Tuning a nanobody against a GST N-terminal domain

An exposed row of aromatic side chains poses a chemical problem: a binder must cover the greasy rings while satisfying the polar groups around them. Here the rings lie along a helix of a GST N-terminal domain-containing protein from Anaerolineae, and the binder is a nanobody. All structures and binding effects described here come from computation, not measurement.

Target sequence: MIKLYRPADCPDCAEIEAALQEMVVAHQVIVLEGGQTAAELGPKVALPAIRENNRTISGPGAINTYLKELAKFVADWQRFQSDSCYLDDEGQTC

Starting nanobody: EVQLVESGGGLVQAGGSLGLSCSASGLILSKVNTGWYRQAPGKQREFVARINKKGRIKYADTVKGRFTISRDNAKNTVYLQMNSLKPEDTAVYYCSSIDPVMDIYWGQGTLVTVSS

Predicted structure:
Amino acid sequence: MIKLYRPADCPDCAEIEAALQEMVVAHQVIVLEGGQTAAELGPKVALPAIRENNRTISGPGAINTYLKELAKFVADWQRFQSDSCYLDDEGQTC
Amino acid sequence: EVQLVESGGGLVQAGGSLGLSCSASGLILSKVNTGWYRQAPGKQREFVARINKKGRIKYADTVKGRFTISRDNAKNTVYLQMNSLKPEDTAVYYCSSIDPVMDIYWGQGTLVTVSS
Repeated sequence: MIKLYRPADCPDCAEIEAALQEMVVAHQVIVLEGGQTAAELGPKVALPAIRENNRTISGPGAINTYLKELAKFVADWQRFQSDSCYLDDEGQTC
Repeated sequence: EVQLVESGGGLVQAGGSLGLSCSASGLILSKVNTGWYRQAPGKQREFVARINKKGRIKYADTVKGRFTISRDNAKNTVYLQMNSLKPEDTAVYYCSSIDPVMDIYWGQGTLVTVSS
């Protein structure tokens, strides 16, 4: 599960959330109010931050790069899954 | 809790072979799409091979003809057989699965080093 940890006041978060929604990828948005922390992030992680299983992505540049890579990953899988569900010139079927 | 665990990495000389395994718990690999990805030091993670739940397979052009992905449903394990290895194949290899609700899982990775 991809998780977006964000502060309540987060000007950049709308764009991040819109990108995740447009990708149609499973994700969770977790709002940390003042003083709240998340154990899996640790105390030194700046918000907003994305948690993807075995890594944490923090900072606007790193998040933007991650979203571009994620969009490519998801699009490749969506095309691959779609190709396996119809006949093509090679005679594949669902 | 879903876990993917890669194994089989190691040091091998150019031209050699290695077989990687990806064992899953909390997830049935025959019901999801599974793939192998790799990341060399200082580079972005790249696609290697994938197998969908119906058994359709795709390879990256750089490994086609040398690598083979397969799945053993009884062992809930996906394999990557790597032959004719080159130094350029040196990377941490990751298993990844994506389920029907677009939830994405990654393993911890296994290091493959190919020496010249």

Numbering runs sequentially along each chain rather than following an antibody scheme. Mutations are always in the binder, and the starting design is the first lead.

The target's F73, W77 and F80 form the aromatic row. The binder's CDR2 covers the F80 end, CDR1 meets W77, and framework residues Y37 and W106 lie against F73. CDR3 reaches across to the target's M1 and its V24 to A26 loop.

1. The mutation is R to K at position 56, where the CDR2 arginine rests against target F80 and S84. The predicted consequence is essentially preserved binding, so the lead stays. Lysine keeps the charge and the S84 contact, and trades F80 for a hydrogen bond to the target's D83 backbone, apparently an even exchange.

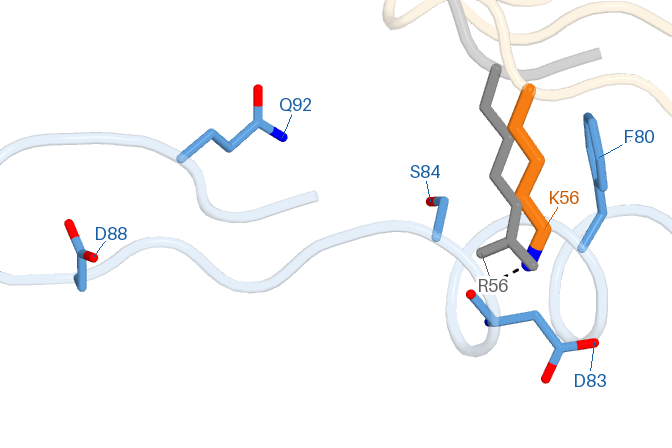
R to K at position 56 near target F80, D83 and S84, with the old side chain gray, the new one orange and target residues blue. Here and below, any dashes link polar atoms that lie close in one sampled model; some don't hold up in repeat predictions, and the text doesn't count them.

2. This mutant combines R to A at position 50, which covers target W77 and F80, with I to N at position 104, which meets target F73. With both in place, the binder is predicted to bind worse. No reliable pose emerges. Both mutations plausibly strip cover from the rings, but their shares cannot be separated.

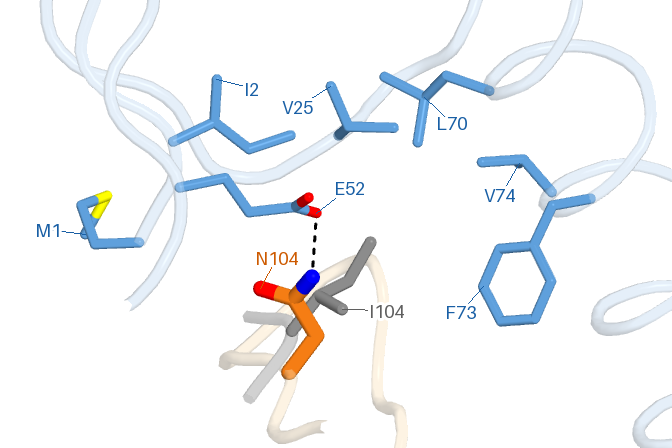
I to N at position 104, near target V25, L70 and F73.

3. The mutation is V to Q at position 101, a CDR3 residue that only grazes target A26. Should it be adopted, the target is expected to be held more tightly, and it joins the lead. Glutamine makes the same faint contact, so the interface does not explain the gain; a polar group may simply suit an exposed position.

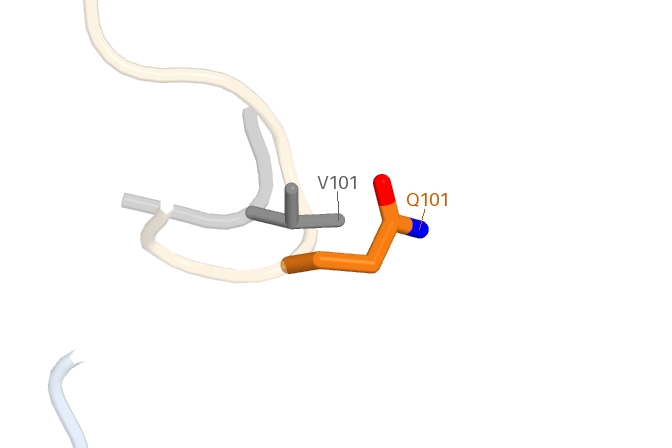
V to Q at position 101, with no target residue close enough to draw.

4. This mutant carries N to I at position 52, I to Y at position 57 and I to F at position 104. N52 lies against target F80, I57 brushes it, and I104 contacts target V25 and F73. The predicted consequence is greatly weakened binding. The complex cannot be modelled with confidence; crowding by the larger side chains is one possible cause.

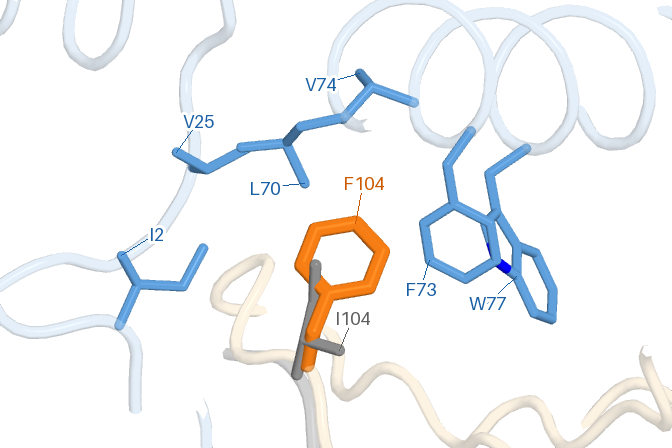
I to F at position 104, near target V25, F73 and W77.

5. Here R to K at position 56, which now contacts target F80, accompanies P to D at position 100, which has no stable partner. Together they are predicted to improve binding greatly, and both enter the lead. K56 stays against F80 and hydrogen-bonds to its backbone, while binder I104 gains a backbone hydrogen bond with target M1. D100 makes no lasting contact. Removing proline may let CDR3 settle, since lysine alone was neutral earlier, but the aspartate is never tested alone.

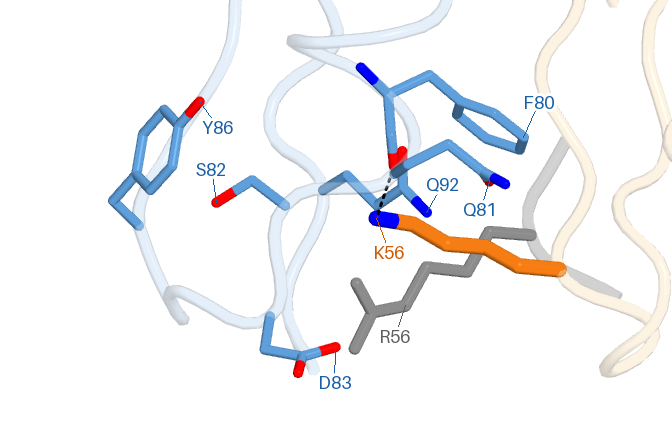
R to K at position 56, near target F80, Q81 and D83.

6. The mutation is I to V at position 98, where CDR3 presses on target W77. Should it be adopted, the predicted hold on the target weakens, so I98 stays. Valine touches both F73 and W77, but the binder's I104 loses its backbone bond to target M1. The shorter side chain may seat the loop differently.

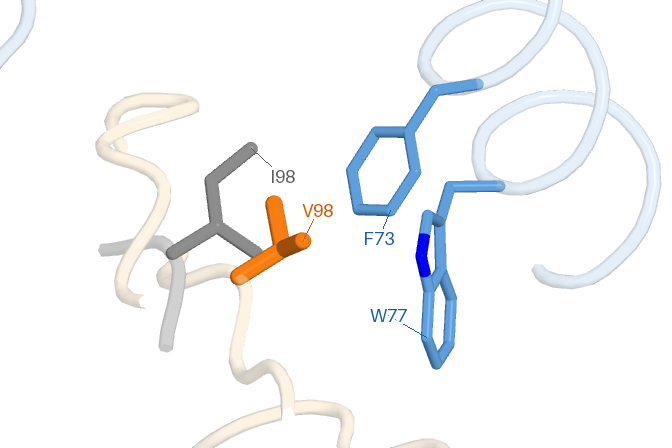
I to V at position 98, beside target F73 and W77.

7. This mutant pairs S to I at position 96 with D to T at position 103. S96 skims target F73; D103 contacts target M1 and A26 and hydrogen-bonds to the M1 backbone. The predicted consequence is much weaker binding. I96 reaches F73, but binder W106 loses that ring, and both positions 103 and 104 lose their bonds to M1. Added packing apparently cannot repay these losses.

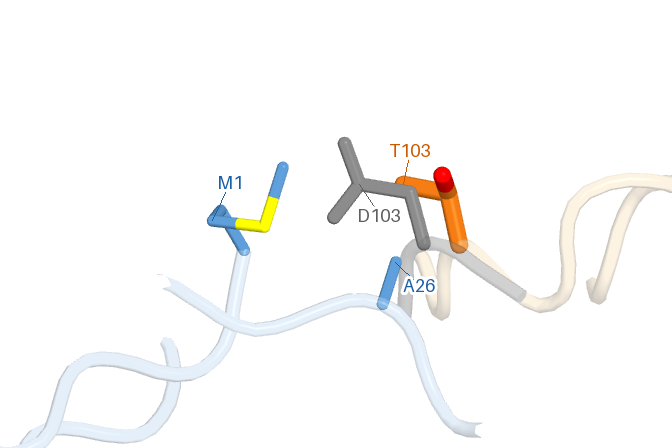
D to T at position 103, near target M1 and A26.

8. The mutation is T to M at position 34, a CDR1 residue at the fringe of target W77. With methionine in place, the binder is predicted to bind better, and this becomes the current lead. M34 remains peripheral. Binder Y105 gains a hydrogen bond to the target's M1 backbone, while Y37 and I104 lose theirs to target W77 and M1. The benefit is probably indirect, perhaps through the nanobody's own packing.

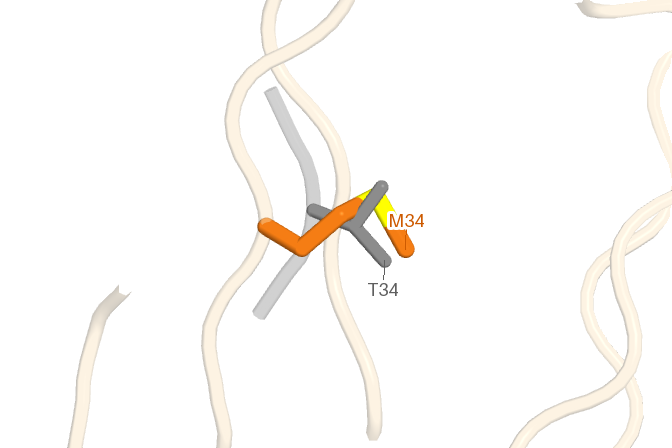
T to M at position 34, with no target residue close enough to draw.

9. This mutant carries K to W at position 56, I to M at position 57 and D to E at position 103. K56 bonds to the target's F80 and D83 backbone, I57 grazes target F80 and Q92, and D103 bonds to target M1. Should all three be adopted, the target is expected to be held far more weakly. W56 contacts target F80, D83 and C94 without those bonds, and E103 keeps only A26. Binder N52 and Y105 also lose bonds to target Q81 and M1, so bulk seems a poor substitute for polar anchoring.

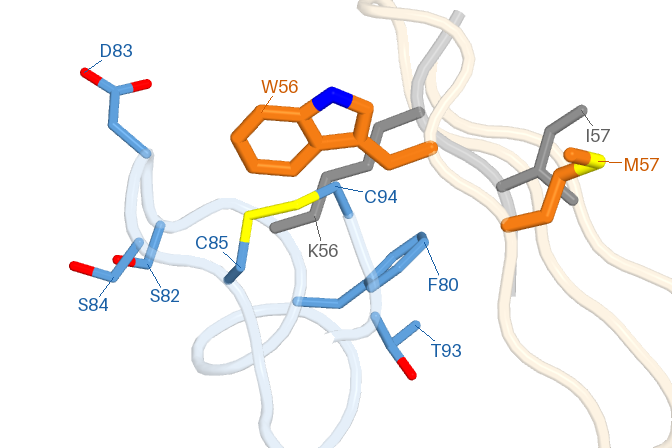
K to W at position 56 and I to M at position 57, near target F80, D83 and C94.

10. The mutations are R to Y at position 50, over target W77 and F80; K to Q at position 56, bonded to target F80 and D83; and D to E at position 103, bonded to target M1. The predicted consequence is weakened binding. Y50 still covers both rings, Q56 moves to target S84, and binder K58 gains a salt bridge with target D83. However, E103 lacks the M1 bond and binder N52 loses its bond to target Q81, which may outweigh the gain.

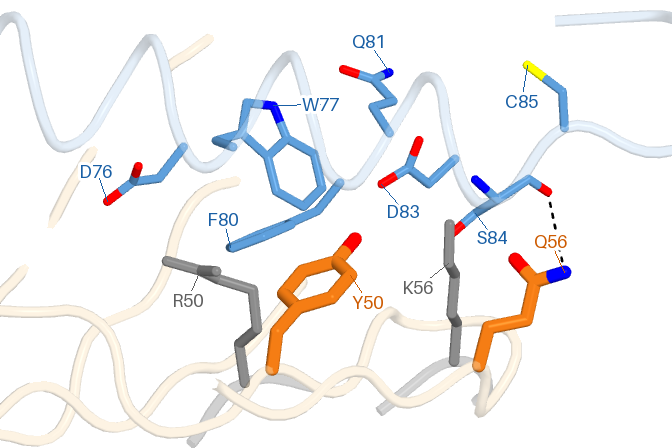
R to Y at position 50 and K to Q at position 56, near target W77, F80 and S84.

11. This mutant combines R to I at position 50, against target W77 and F80, with Y to F at position 59, which has no consistent contact. With these in place, predicted binding is worse. I50 still meets both rings and F59 stays clear, but binder N52 and K56 lose bonds to target Q81 and D83. Arginine may offer more than cover, such as cation–π attraction, though it is not tested separately.

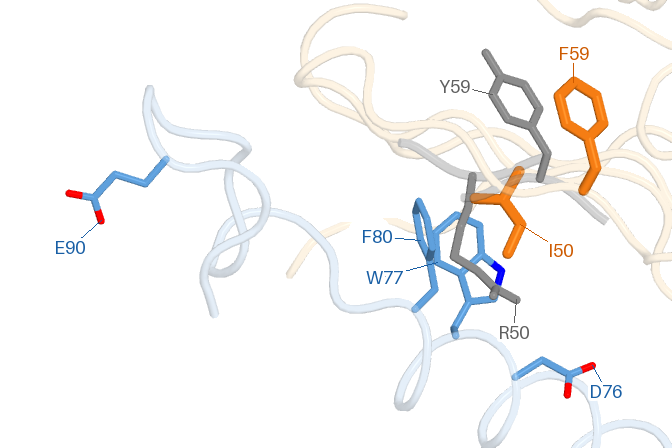
R to I at position 50 and Y to F at position 59, with target W77 and F80.

12. The mutations are G to R at position 55, Y to W at position 59 and Y to E at position 105. The first two sites lack steady partners; Y105 touches target M1 and N53 and bonds to the M1 backbone. Should they be adopted, a tighter hold is predicted, and all three enter the lead. R55 and W59 make no stable contact. E105 hydrogen-bonds to both M1 and N53, and binder I104 regains its M1 bond, although W106 loses one to target E52. Glutamate may suit this polar edge, near the target's amino terminus.

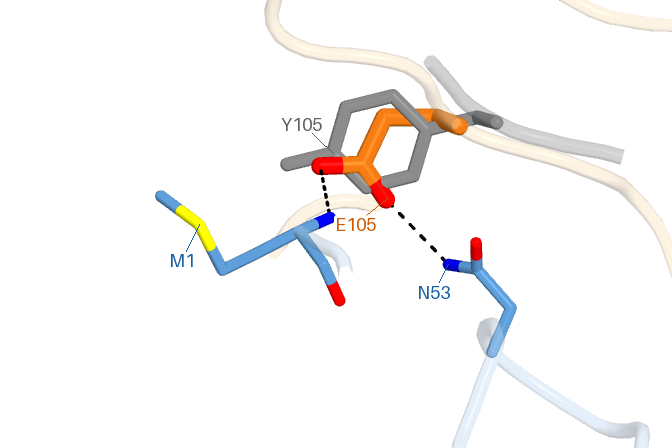
Y to E at position 105, beside target M1 and N53.

13. This mutant carries N to L at position 52, K to Q at position 58 and I to V at position 104. N52 and K58 flank target F80, with N52 bonded to Q81; I104 contacts target V25, F73 and the M1 backbone. The predicted consequence is greatly weakened binding. The pose shifts: L52 moves to W77, V104 keeps only F73, and binder K56 leaves F80, although Q58 stays there. Both ends of the interface appear loosened.

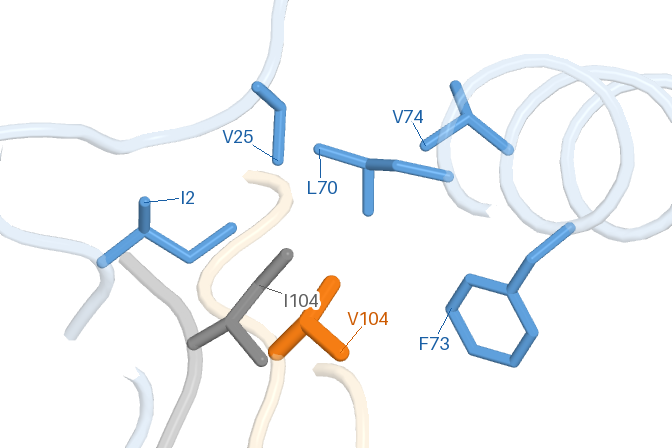
I to V at position 104, near target V25 and F73.

14. The mutation is N to S at position 52, which touches target F80 and bonds to Q81. With serine in place, the binder is expected to bind worse. The F80 contact survives but the hydrogen bond does not, suggesting that serine is too short. This single mutation supports a specific role for the asparagine amide.

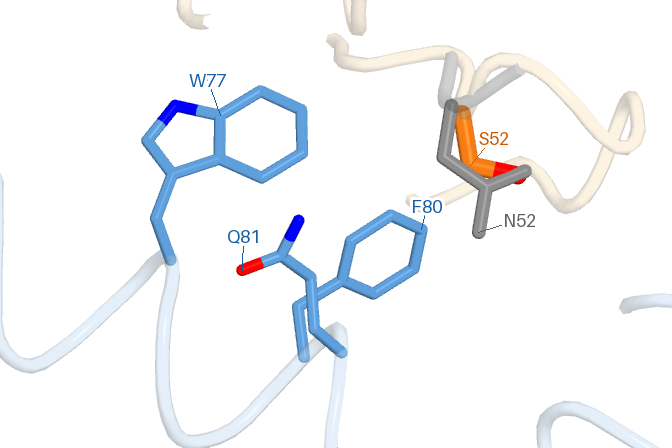
N to S at position 52, near target F80 and Q81.

15. This mutant pairs N to D at position 52 with K to Y at position 56, whose original side chains bond to target Q81 and the F80 backbone, respectively. Should both be adopted, the predicted hold is far weaker. D52 keeps only F80, and Y56 moves to target S84 and Y86. Aspartate lacks asparagine's donor group, and the loss of both hydrogen bonds is a likely cause.

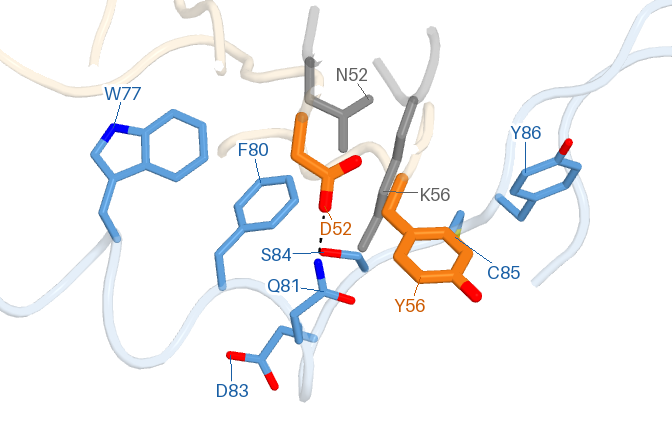
N to D at position 52 and K to Y at position 56, near target F80, Q81 and Y86.

16. The mutations are N to K at position 33, which touches target W77 and bonds to Q81, and I to N at position 57, which brushes target F80. The predicted consequence is much weaker binding. K33 keeps both contacts and N57 has none that persist. Binder Y37 regains its bond to W77, but N52 loses its Q81 bond and K56 leaves F80, suggesting that CDR2 is disturbed.

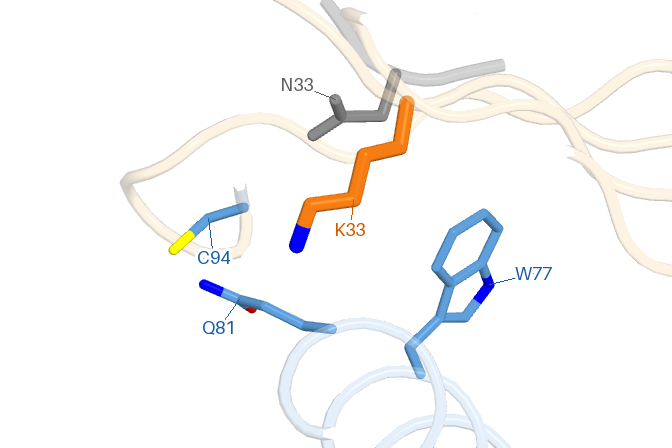
N to K at position 33, near target W77 and Q81.

17. The mutation is E to Y at position 105, where glutamate bonds to target M1 and N53. With tyrosine restored, predicted binding is worse. Y105 keeps the M1 bond but merely leans on N53, and binder I104 loses its backbone bond, although W106 recovers one to target E52. This reversal suggests that glutamate contributed to the gain in mutant 12.

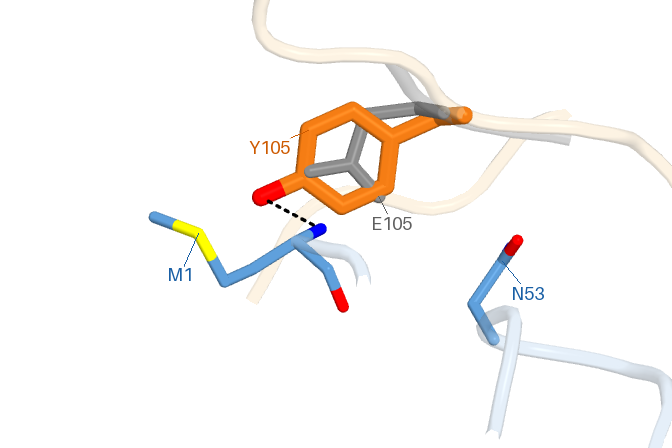
E to Y at position 105, beside target M1 and N53.

18. This mutant combines M to I at position 34, marginal to target W77, with E to N at position 105, bonded to target M1 and N53. Should both be adopted, the target is expected to be held more tightly, and they join the lead. I34 stays marginal, while N105 keeps both bonds and also nestles against N53. Negative charge therefore seems unnecessary at 105, though either mutation could supply the gain.

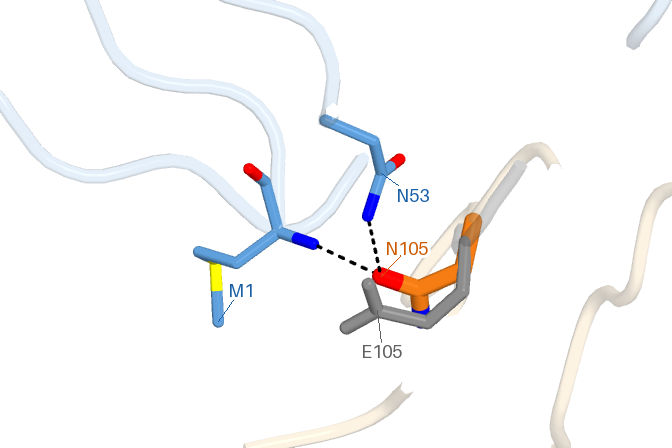
E to N at position 105, beside target M1 and N53.

19. The mutation is G to R at position 35, where CDR1 lies just within reach of target W77. The predicted consequence is greatly weakened binding. The nanobody adopts a different pose, with R35 forming a salt bridge to target E15 and touching A18. The original interface probably has no room for arginine here.

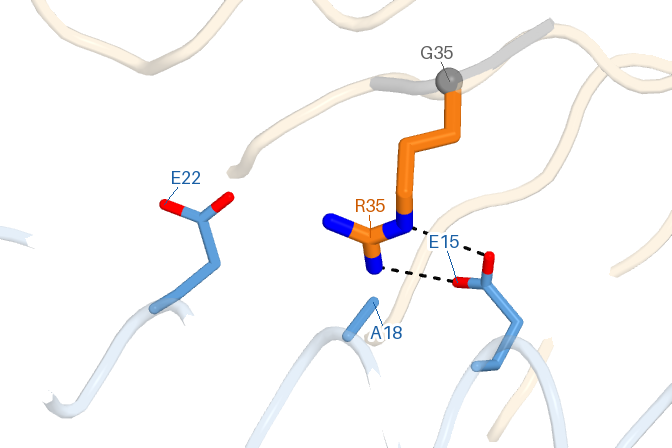
G to R at position 35, with the old binder laid onto the new pose near target E15, A18 and E22.

The best design is mutant 18, with a confidently modelled interface and much stronger predicted binding than the start. It carries I34, R55, K56, W59, D100, Q101 and N105.

Final nanobody: EVQLVESGGGLVQAGGSLGLSCSASGLILSKVNIGWYRQAPGKQREFVARINKKRKIKWADTVKGRFTISRDNAKNTVYLQMNSLKPEDTAVYYCSSIDDQMDINWGQGTLVTVSS

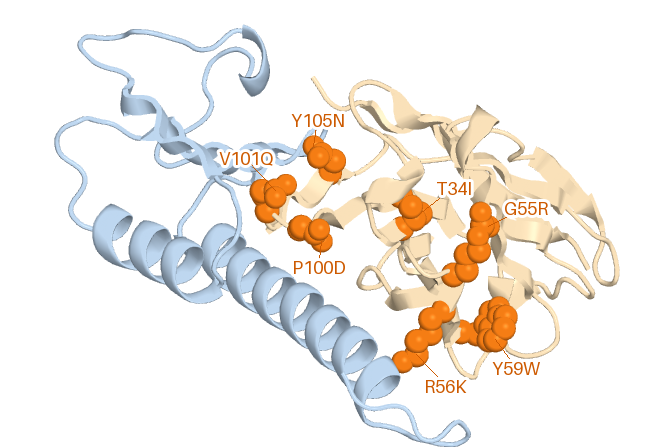
The whole final complex, with the target pale blue, the binder pale orange and side chains that differ from the start as orange spheres.

The predictions favor keeping the starting cover over the target's rings: binder Y37, I104 and W106 on F73, N33 and I98 on W77, and R50 spanning W77 and F80. The binder's M102 supplies hydrophobic contact with target V24, V25 and V74.

At the edges, they favor hydrogen-bonding groups with the proper reach. In CDR2, that means N52 for target Q81 and lysine at 56 for the F80 backbone. In CDR3, it means D103 and the I104 backbone for target M1, with asparagine or glutamate at 105 bridging M1 and N53. Positions with little direct contact, such as binder 34 and 101, are also worth varying.

The predictions disfavor arginine at binder position 35 and shorter side chains at 52 or 98. Aromatics at 56 and replacements at 50, 103 or 104 also fare poorly, though only tested in combinations. Extra hydrophobic contact is generally not favored when it costs the hydrogen bonds at either end of the site.